Nanobody design against a Mobiluncus RelE/ParE family toxin

The target is a type II toxin-antitoxin system RelE/ParE family toxin from Mobiluncus.

Target sequence: MFIAPLAERQIDAIYAYLASALLVPETAIEIVDAIEEGILSLEVMPNQGALRKTGAYAGQYRQMFAGRFVIMYWVDDAARTVMVVAVKHTLQDF

Starting nanobody, numbered sequentially along the chain: DVQLVESGGGLVQPGGSLRLSCAASESFFVIKYTAWYRQGPGEQRELVAVIYSEIDPQYADSVKGRFTISRDNAKNMVYLLMSNLRPEDTAVYYCNRWYGFPWGQGTQVTVSS

Co-folded model of the target and the binder:
Amino acid sequence: MFIAPLAERQIDAIYAYLASALLVPETAIEIVDAIEEGILSLEVMPNQGALRKTGAYAGQYRQMFAGRFVIMYWVDDAARTVMVVAVKHTLQDF
Amino acid sequence: DVQLVESGGGLVQPGGSLRLSCAASESFFVIKYTAWYRQGPGEQRELVAVIYSEIDPQYADSVKGRFTISRDNAKNMVYLLMSNLRPEDTAVYYCNRWYGFPWGQGTQVTVSS
């Protein structure tokens, strides 16, 4: 399991926004715990996320939801590892 | 098996101070927080303070200005410095790092004259 530096910064930003800007630190903890649980589940079930169907990276990148957040990753079958590349909030108008 | 061990509780008079400690053997989590919770008699466990990576600590409104959470990365320790203690701060205090982390025995803090 590898977590890209961008994904780590995005998780930290999610916590900071909920805890510091919205002043809901208990919710912030619940959300980052759900994100970690989702990421750890990829060690067991790497193909659970939906494949991207279009674009330059179609069939390589997968996405899965952890609550209102999307974990974007790809699976390196040759190395038998998962690469988490981003974690983003779904926008309000989704 | 990772375990968090709370210590530093005791009996103190109102206005007194205590420092609680949370020790862990190692961390394997992606998420980098440590949180203190407390549970008073007949009450639900409530969040008291959180320290997350390099982000400014967060506190429950009831303890803001009186409690300070800090960490010592060299010793793998997290502390809760409690000042100006009040009877309503009487509780068992717990630390935790992740949802699936087993709760420890906690440490009893009793504020009584």
């Amino acid at each position: 399991m590898f977590i890209a530096p961008l994904a780590e910064r995005q998780i930290d930003a999610i916590y900071a926004y909920l805890a510091s800007a919205l002043l809901v630190p208990e919710t912030a903890i619940e959300i980052v715990d759900a994100i970690e649980e989702g990421i750890l589940s990829l060690e067991v079930m790497p193909n659970q996320g939906a494949l991207r169907k279009t674009g330059a990276y179609a069939g390589q990148y997968r996405q899965m939801f952890a609550g209102r957040f999307v974990i974007m990753y790809w699976v390196d079958d040759a190395a038998r590892t998962v690469m988490v590349v981003a974690v983003k909030h779904t926008l309000q108008d989704f | 098996d990772v375990q968090l061990v709370e210590s530093g509780g005791g009996l103190v008079q109102p206005g007194g101070s205590l420092r609680l400690s949370c020790a862990a053997s190692e961390s394997f989590f992606v998420i980098k927080y440590t949180a203190w919770y407390r549970q008073g008699p007949g009450e639900q466990r409530e969040l008291v303070a959180v320290i997350y990576s390099e982000i400014d600590p967060q506190y429950a409104d009831s303890v803001k200005g009186r409690f300070t959470i800090s960490r010592d990365n060299a010793k793998n320790m997290v502390y809760l410095l409690m000042s100006n203690l009040r009877p309503e701060d009487t509780a068992v205090y717990y630390c935790n790092r992740w949802y699936g982390f087993p709760w420890g025995q906690g440490t009893q803090v009793t504020v009584s004259s």

Nothing here was tested at the bench: all structures and effects on binding are a model's predictions.

1. If S53P, I55T and W98Y are introduced into the starting binder, our first baseline, binding is predicted to weaken. In CDR2, S53 only grazes target D12, while I55 rests against target Y15 and A16; in CDR3, W98 lies against target D33. Threonine offers less nonpolar surface than isoleucine, and proline restricts the backbone, so either could disturb CDR2. The mutant cannot be placed reliably, however, and no single swap can be blamed.

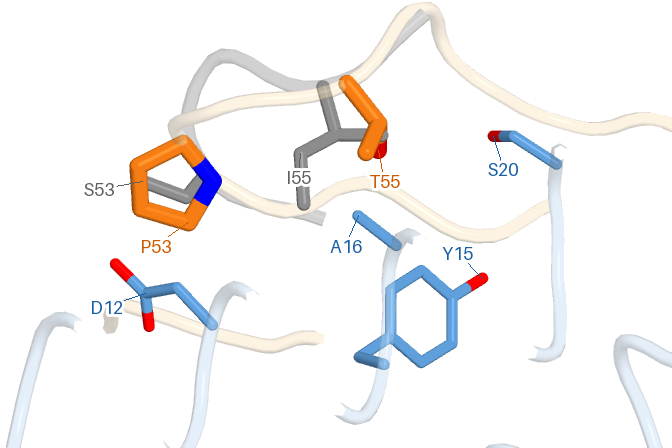
I55T and S53P near target D12, Y15, A16 and S20, with old side chains gray, new ones orange and target residues blue. Here and below, any dashes link polar atoms that lie close in one sampled model; the text counts only contacts that most of the models share.

2. The predicted verdict on V30I, I31F and Y33T, all in CDR1, is reduced binding. Baseline V30 brushes target I3 and E36, I31 brushes E36, and Y33 covers target I29 and D33 while hydrogen bonding to D33. The swaps enlarge two lightly engaged side chains and shrink a well-engaged one. With no dependable pose for the mutant, their effects cannot be separated.

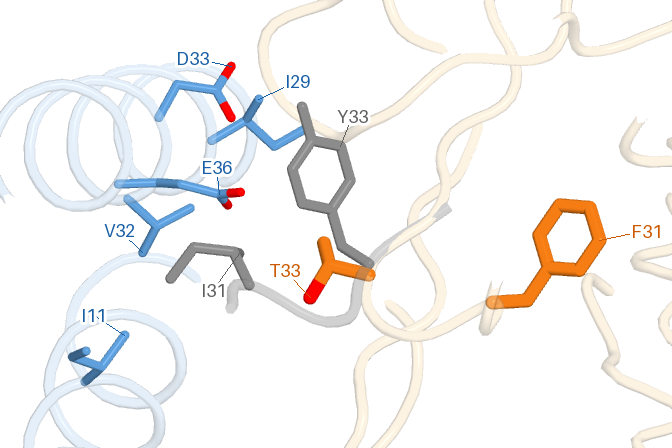
Y33T and I31F, overlaid on the earlier pose, with target I11, I29, V32, D33 and E36.

3. Carrying V30S, Y33D and A35V, the binder is expected to form a weaker interaction than the baseline does. Its placement is uncertain, so we reason from the old contacts. Serine makes binder position 30 polar, and valine adds bulk where A35 just reaches target I29. Y33D puts a negative charge where tyrosine bonded to target D33, and repulsion is a plausible contributor.

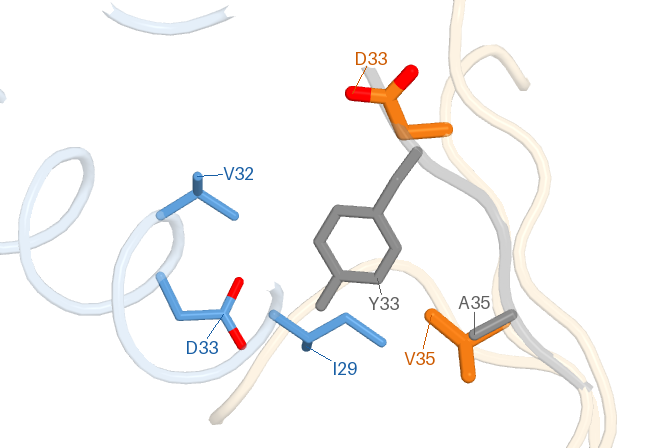
Y33D and A35V, overlaid on the earlier pose, with target I29, V32 and D33.

4. With Y52V and Q58L in CDR2, the modelled grip on the target is looser than before. Binder Y52 sets its ring against target D12 and Y15 and hydrogen bonds to D12, while Q58 lies against target A19 and P25. Valine has neither the reach nor the hydroxyl of tyrosine, which may matter, but no convincing pose emerges and leucine could share the responsibility.

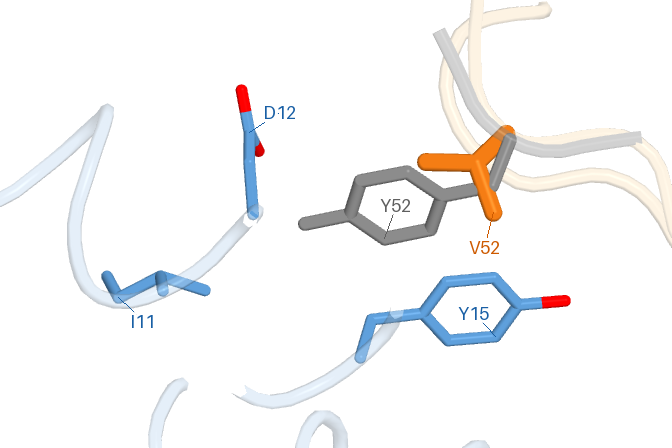
Y52V, overlaid on the earlier pose, with target I11, D12 and Y15.

5. W98G is likely beneficial for binding, relative to the baseline. Tryptophan pressed against target D33, whereas glycine only skims D33 and E36, and binder V30 now settles against target I3. Perhaps the large ring beside an acidic surface kept the loops from seating well. A residue that makes contact is not necessarily helping. W98G is carried into the new baseline.

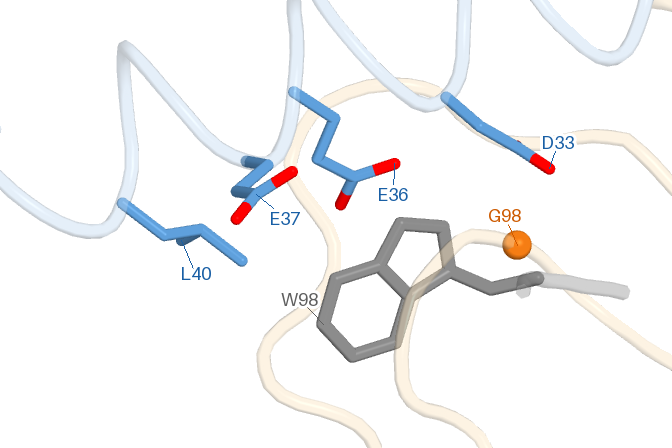
W98G with target D33, E36, E37 and L40.

6. If A35V is introduced on its own, predicted binding weakens. Binder A35, in CDR1, makes only glancing contact with target I29, which might suggest a gap to fill. Yet the valine mutant has no trustworthy pose. The branched side chain may crowd the interface or neighboring binder residues, and the baseline keeps alanine.

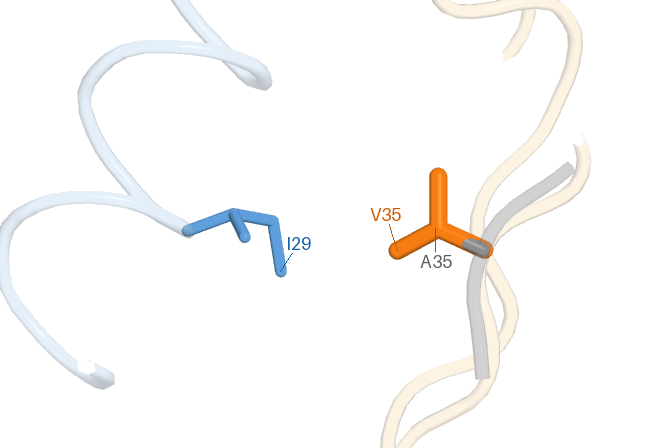
A35V with target I29.

7. The computed verdict on Y33R is greatly reduced binding. Binder Y33 lies against target I29 and hydrogen bonds to target D33. Arginine could in principle pair with that aspartate, but the model finds no settled arrangement. A long, charged side chain may be poorly accommodated beside nonpolar I29, so a nearby opposite charge is not enough to recommend a swap.

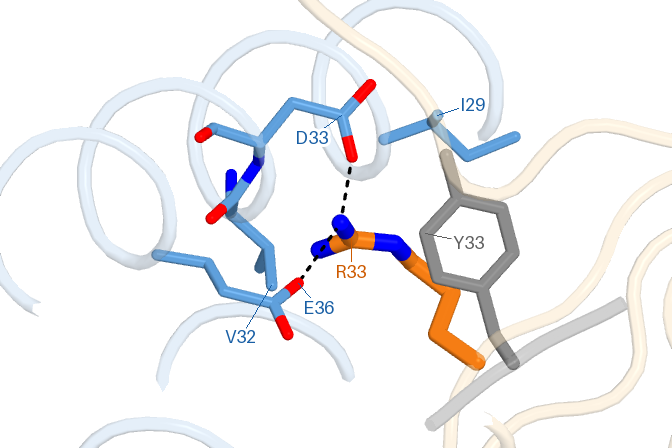
Y33R with target I29, V32, D33 and E36.

8. Carrying S53R and G100R, the binder forms a stronger predicted interaction than the baseline does. In CDR2, S53 hardly reached target D12, but R53 lies along it and forms a salt bridge. In CDR3, G100 had no consistent partner, but R100 leans on target L40, a contact that suits arginine's hydrocarbon stem. The gain comes despite lost hydrogen bonds from the binder's V30 backbone to target E36 and from Q58 to target S20, and lost packing between binder I31 and target I11. Either arginine may be responsible, and both join the baseline.

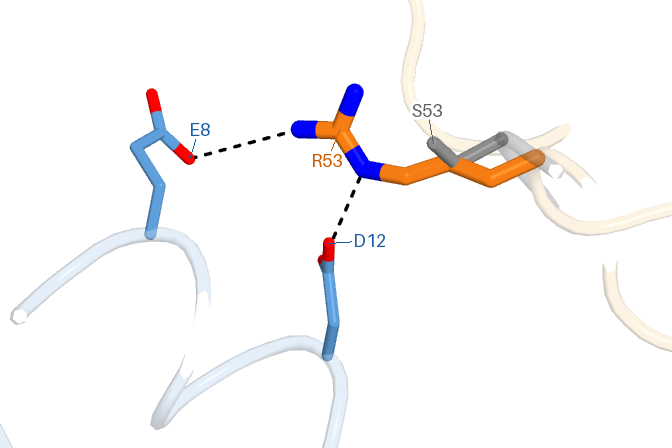
S53R with target E8 and D12.

9. With Y33F, R53F and Y99F, the expected grip is far looser than before. Binder Y33 loses the hydroxyl available for bonding to target D33, and R53 loses the charge that paired with target D12. Y99, which rests on target E37 and L40, also loses its hydroxyl. The mutant has no reliable pose, but removing so much polar character opposite acidic residues is a reasonable explanation.

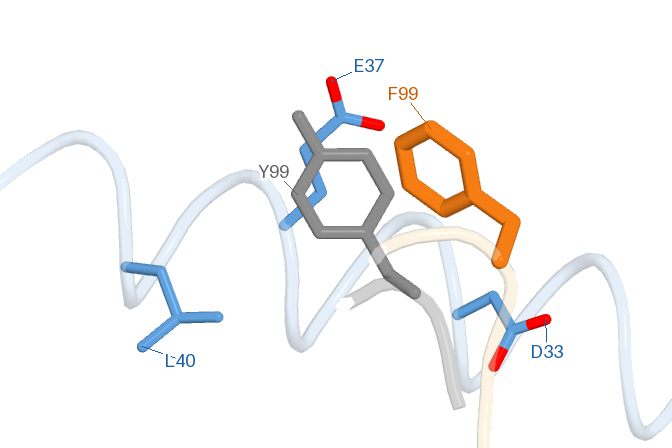
Y99F with target D33, E37 and L40.

10. Together, K32L and Y52L are likely detrimental to binding. In CDR1, K32 only brushed target D12 and V32, whereas leucine nestles against target I11, V32 and E36. Binder L52 still meets target D12 and Y15 but lacks tyrosine's hydrogen bond to D12 and its contact with V32. Elsewhere, binder Y33 gains target V32, V50 gains Y15, and R53 shifts its packing from D12 to E8, while framework L47 leaves target E26 and I29. The new packing apparently fails to repay these losses.

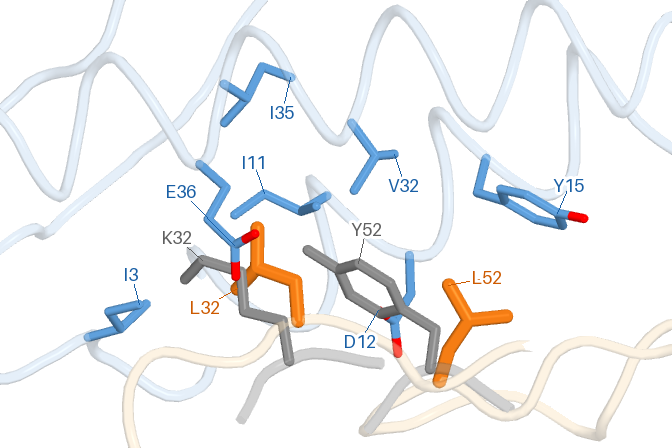
Y52L and K32L, with the old binder overlaid on the new pose, near target I3, I11, D12, Y15, V32, I35 and E36.

11. If Y33D, Y52A and Y99L are introduced, binding is predicted to weaken sharply. Each binder loop gives up a tyrosine: Y33 from target I29 and D33, Y52 from target D12, Y15 and V32, and Y99 from target E37 and L40. The model cannot position the mutant with confidence. Lost ring contacts, lost hydrogen bonds and an added acid facing target D33 could all contribute.

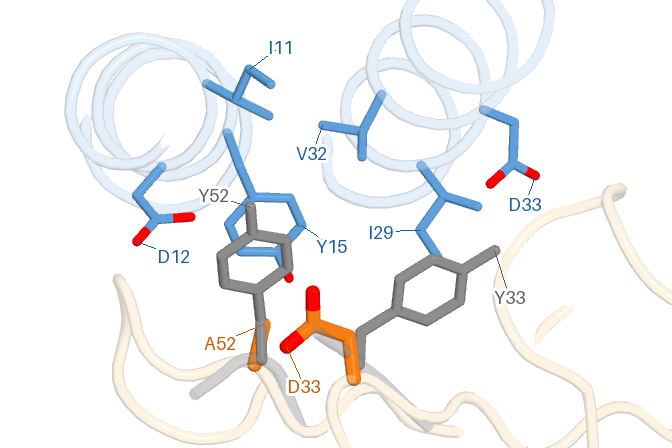
Y33D and Y52A, overlaid on the earlier pose, with target I11, D12, Y15, I29, V32 and D33.

12. The predicted verdict on D56S is essentially unchanged binding. Neither aspartate nor serine at this CDR2 position keeps in contact with the target. Removing a negative charge might seem useful against an acidic surface, but this one is probably too remote to matter. The baseline retains D56.

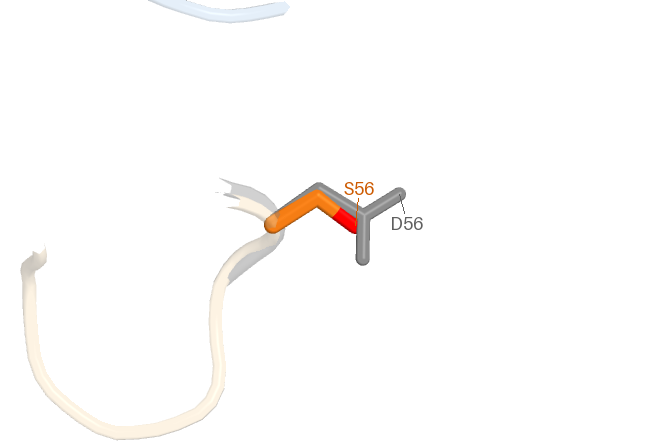
D56S, with no target residue close enough to be drawn.

13. Carrying Q58K and R100L, the binder forms a modelled interaction that roughly matches the baseline's. Binder K58 keeps glutamine's contacts with target A19 and P25 and adds S20, while L100 meets target L40 as arginine did. Binder K32 also gains packing and a salt bridge with target E36. Position 100 may not need its charge, although the new lysine or salt bridge could mask a loss. Neither swap is kept.

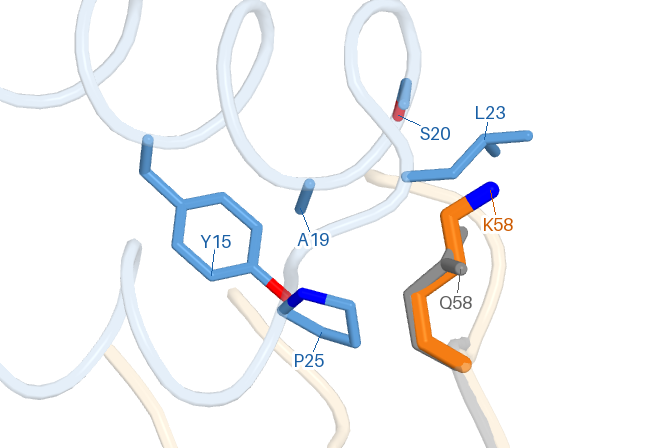
Q58K with target Y15, A19, S20, L23 and P25.

14. With G98P and Y99I in CDR3, the computed grip is about as tight as before. Proline gives up glycine's faint contact with target D33, and I99 lies against target D33 and E37, where tyrosine covered E37 and L40. Binder R100 also leaves L40. In exchange, binder R97 forms salt bridges with target D33 and E36, and V50 meets target Y15. The loop seems to trade one set of contacts for a comparable one, and the baseline stands.

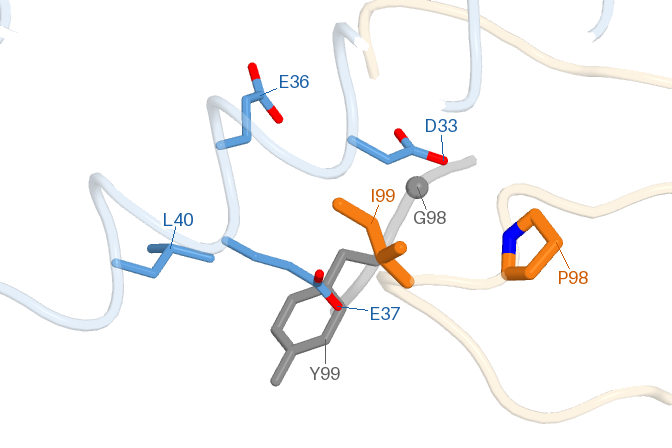
Y99I and G98P with target D33, E36, E37 and L40.

15. A35W with Y52R is likely to be strongly detrimental to binding. Tryptophan puts a very large ring where binder A35 just reached target I29, and the result with valine already suggests that space there is limited. Arginine might pair with target D12, but it removes the ring that binder Y52 set against target Y15 and V32. No credible pose is available to distinguish these explanations.

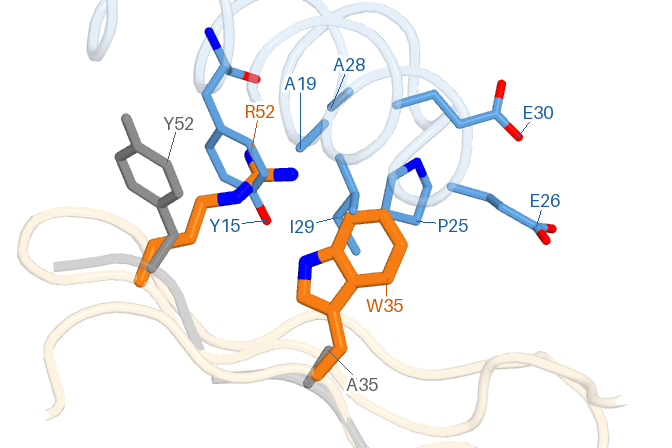
Y52R and A35W, overlaid on the earlier pose, with target Y15, A19, P25, E26, A28, I29 and E30.

16. If Y52F, E54S and Y99S are introduced, predicted binding falls steeply. Binder F52 loses tyrosine's hold on target D12, Y15 and V32 and merely grazes A28, while binder I55 comes away from Y15. S54 brushes target D12, where E54 had no lasting contact. S99 trades packing against target E37 and L40 for a hydrogen bond to E37, and binder Y33 gains target V32. The pattern suggests that the Y52 hydroxyl helps position CDR2, though that swap is not isolated.

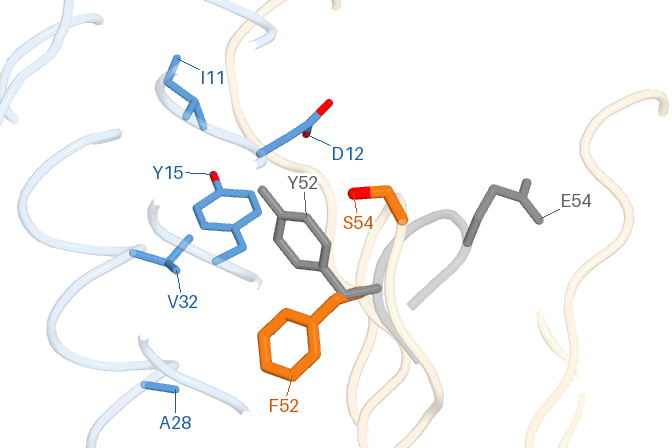
Y52F and E54S with target I11, D12, Y15, A28 and V32.

17. The predicted verdict on Y33T, Q58F and Y99S is improved binding. Binder T33 gives up tyrosine's hydrogen bond to target D33 and only lightly meets target I29, V32 and E36. S99 leaves target E37 and L40 and takes over at D33, bonding through both backbone and side chain. F58 rests on target P25, a good partner for an aromatic ring, and no longer on A19. Binder V30 gains target E36 and L40, and I31 also gains L40, so the smaller side chains may let CDR1 sit closer. All three swaps are kept. Y33T and Y99S each appeared earlier in a losing mutant, a reminder that a combination's outcome cannot be assigned to each member.

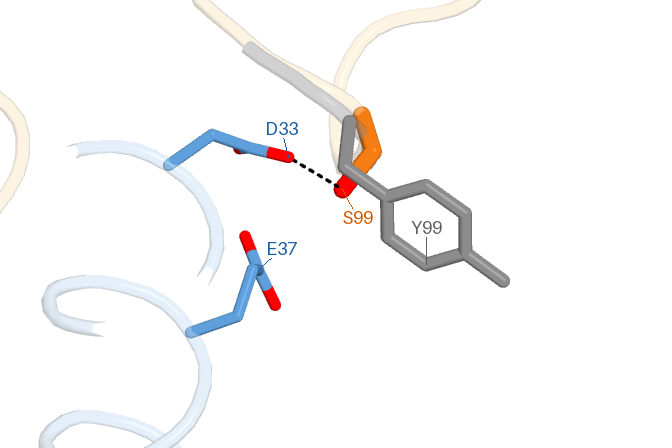
Y99S, with the old binder overlaid on the new pose, near target D33 and E37.

This last mutant is the best design overall, carrying Y33T, S53R, Q58F, W98G, Y99S and G100R. It is predicted to bind far better than the starting nanobody, with moderate confidence in the modelled interface.

Final sequence: DVQLVESGGGLVQPGGSLRLSCAASESFFVIKTTAWYRQGPGEQRELVAVIYREIDPFYADSVKGRFTISRDNAKNMVYLLMSNLRPEDTAVYYCNRGSRFPWGQGTQVTVSS

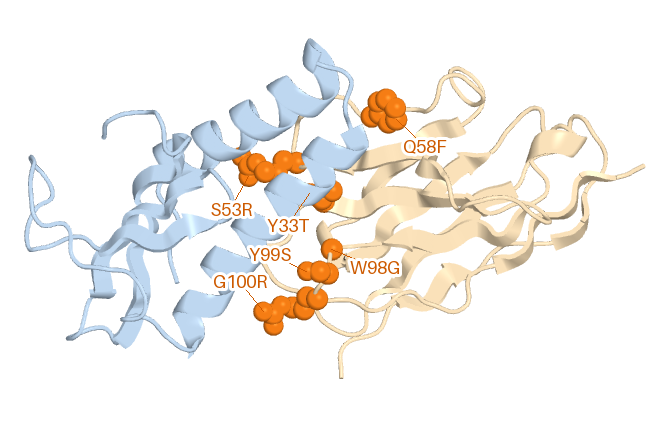
The whole final complex, with the target pale blue, the binder pale orange and side chains that differ from the start as orange spheres.

The predictions favor a binder that meets this largely helical surface with hydrogen bonds and positive charge at its acids, and nonpolar side chains between them. In CDR2, they favor Y52, which bonds to target D12 and covers Y15 and V32. Every mutant replacing it fares worse, though always with other swaps present. Beside it, R53 forms salt bridges with target E8 and D12, and nonpolar I55 covers target Y15 and A16. Binder V50, F58 and framework L47 extend the nonpolar contact across target Y15, P25 and I29.

In CDR1, the favored design sets hydrophobic F28, F29, V30 and I31 against the patch formed by target I3, I39 and L40, while the K32 backbone bonds to target E36. In CDR3, the predictions favor glycine over tryptophan at 98, a small polar S99 bonding to target D33, and a long R100 that reaches target L40 and pairs with E37, although other residues at these positions can break even. The better designs keep a hydrogen bond to target D33, from either binder Y33 or S99.

The predictions argue against enlarging binder A35, placing a charge at binder position 33, restoring tryptophan at 98, and stripping away the polar groups that meet target D12 and D33.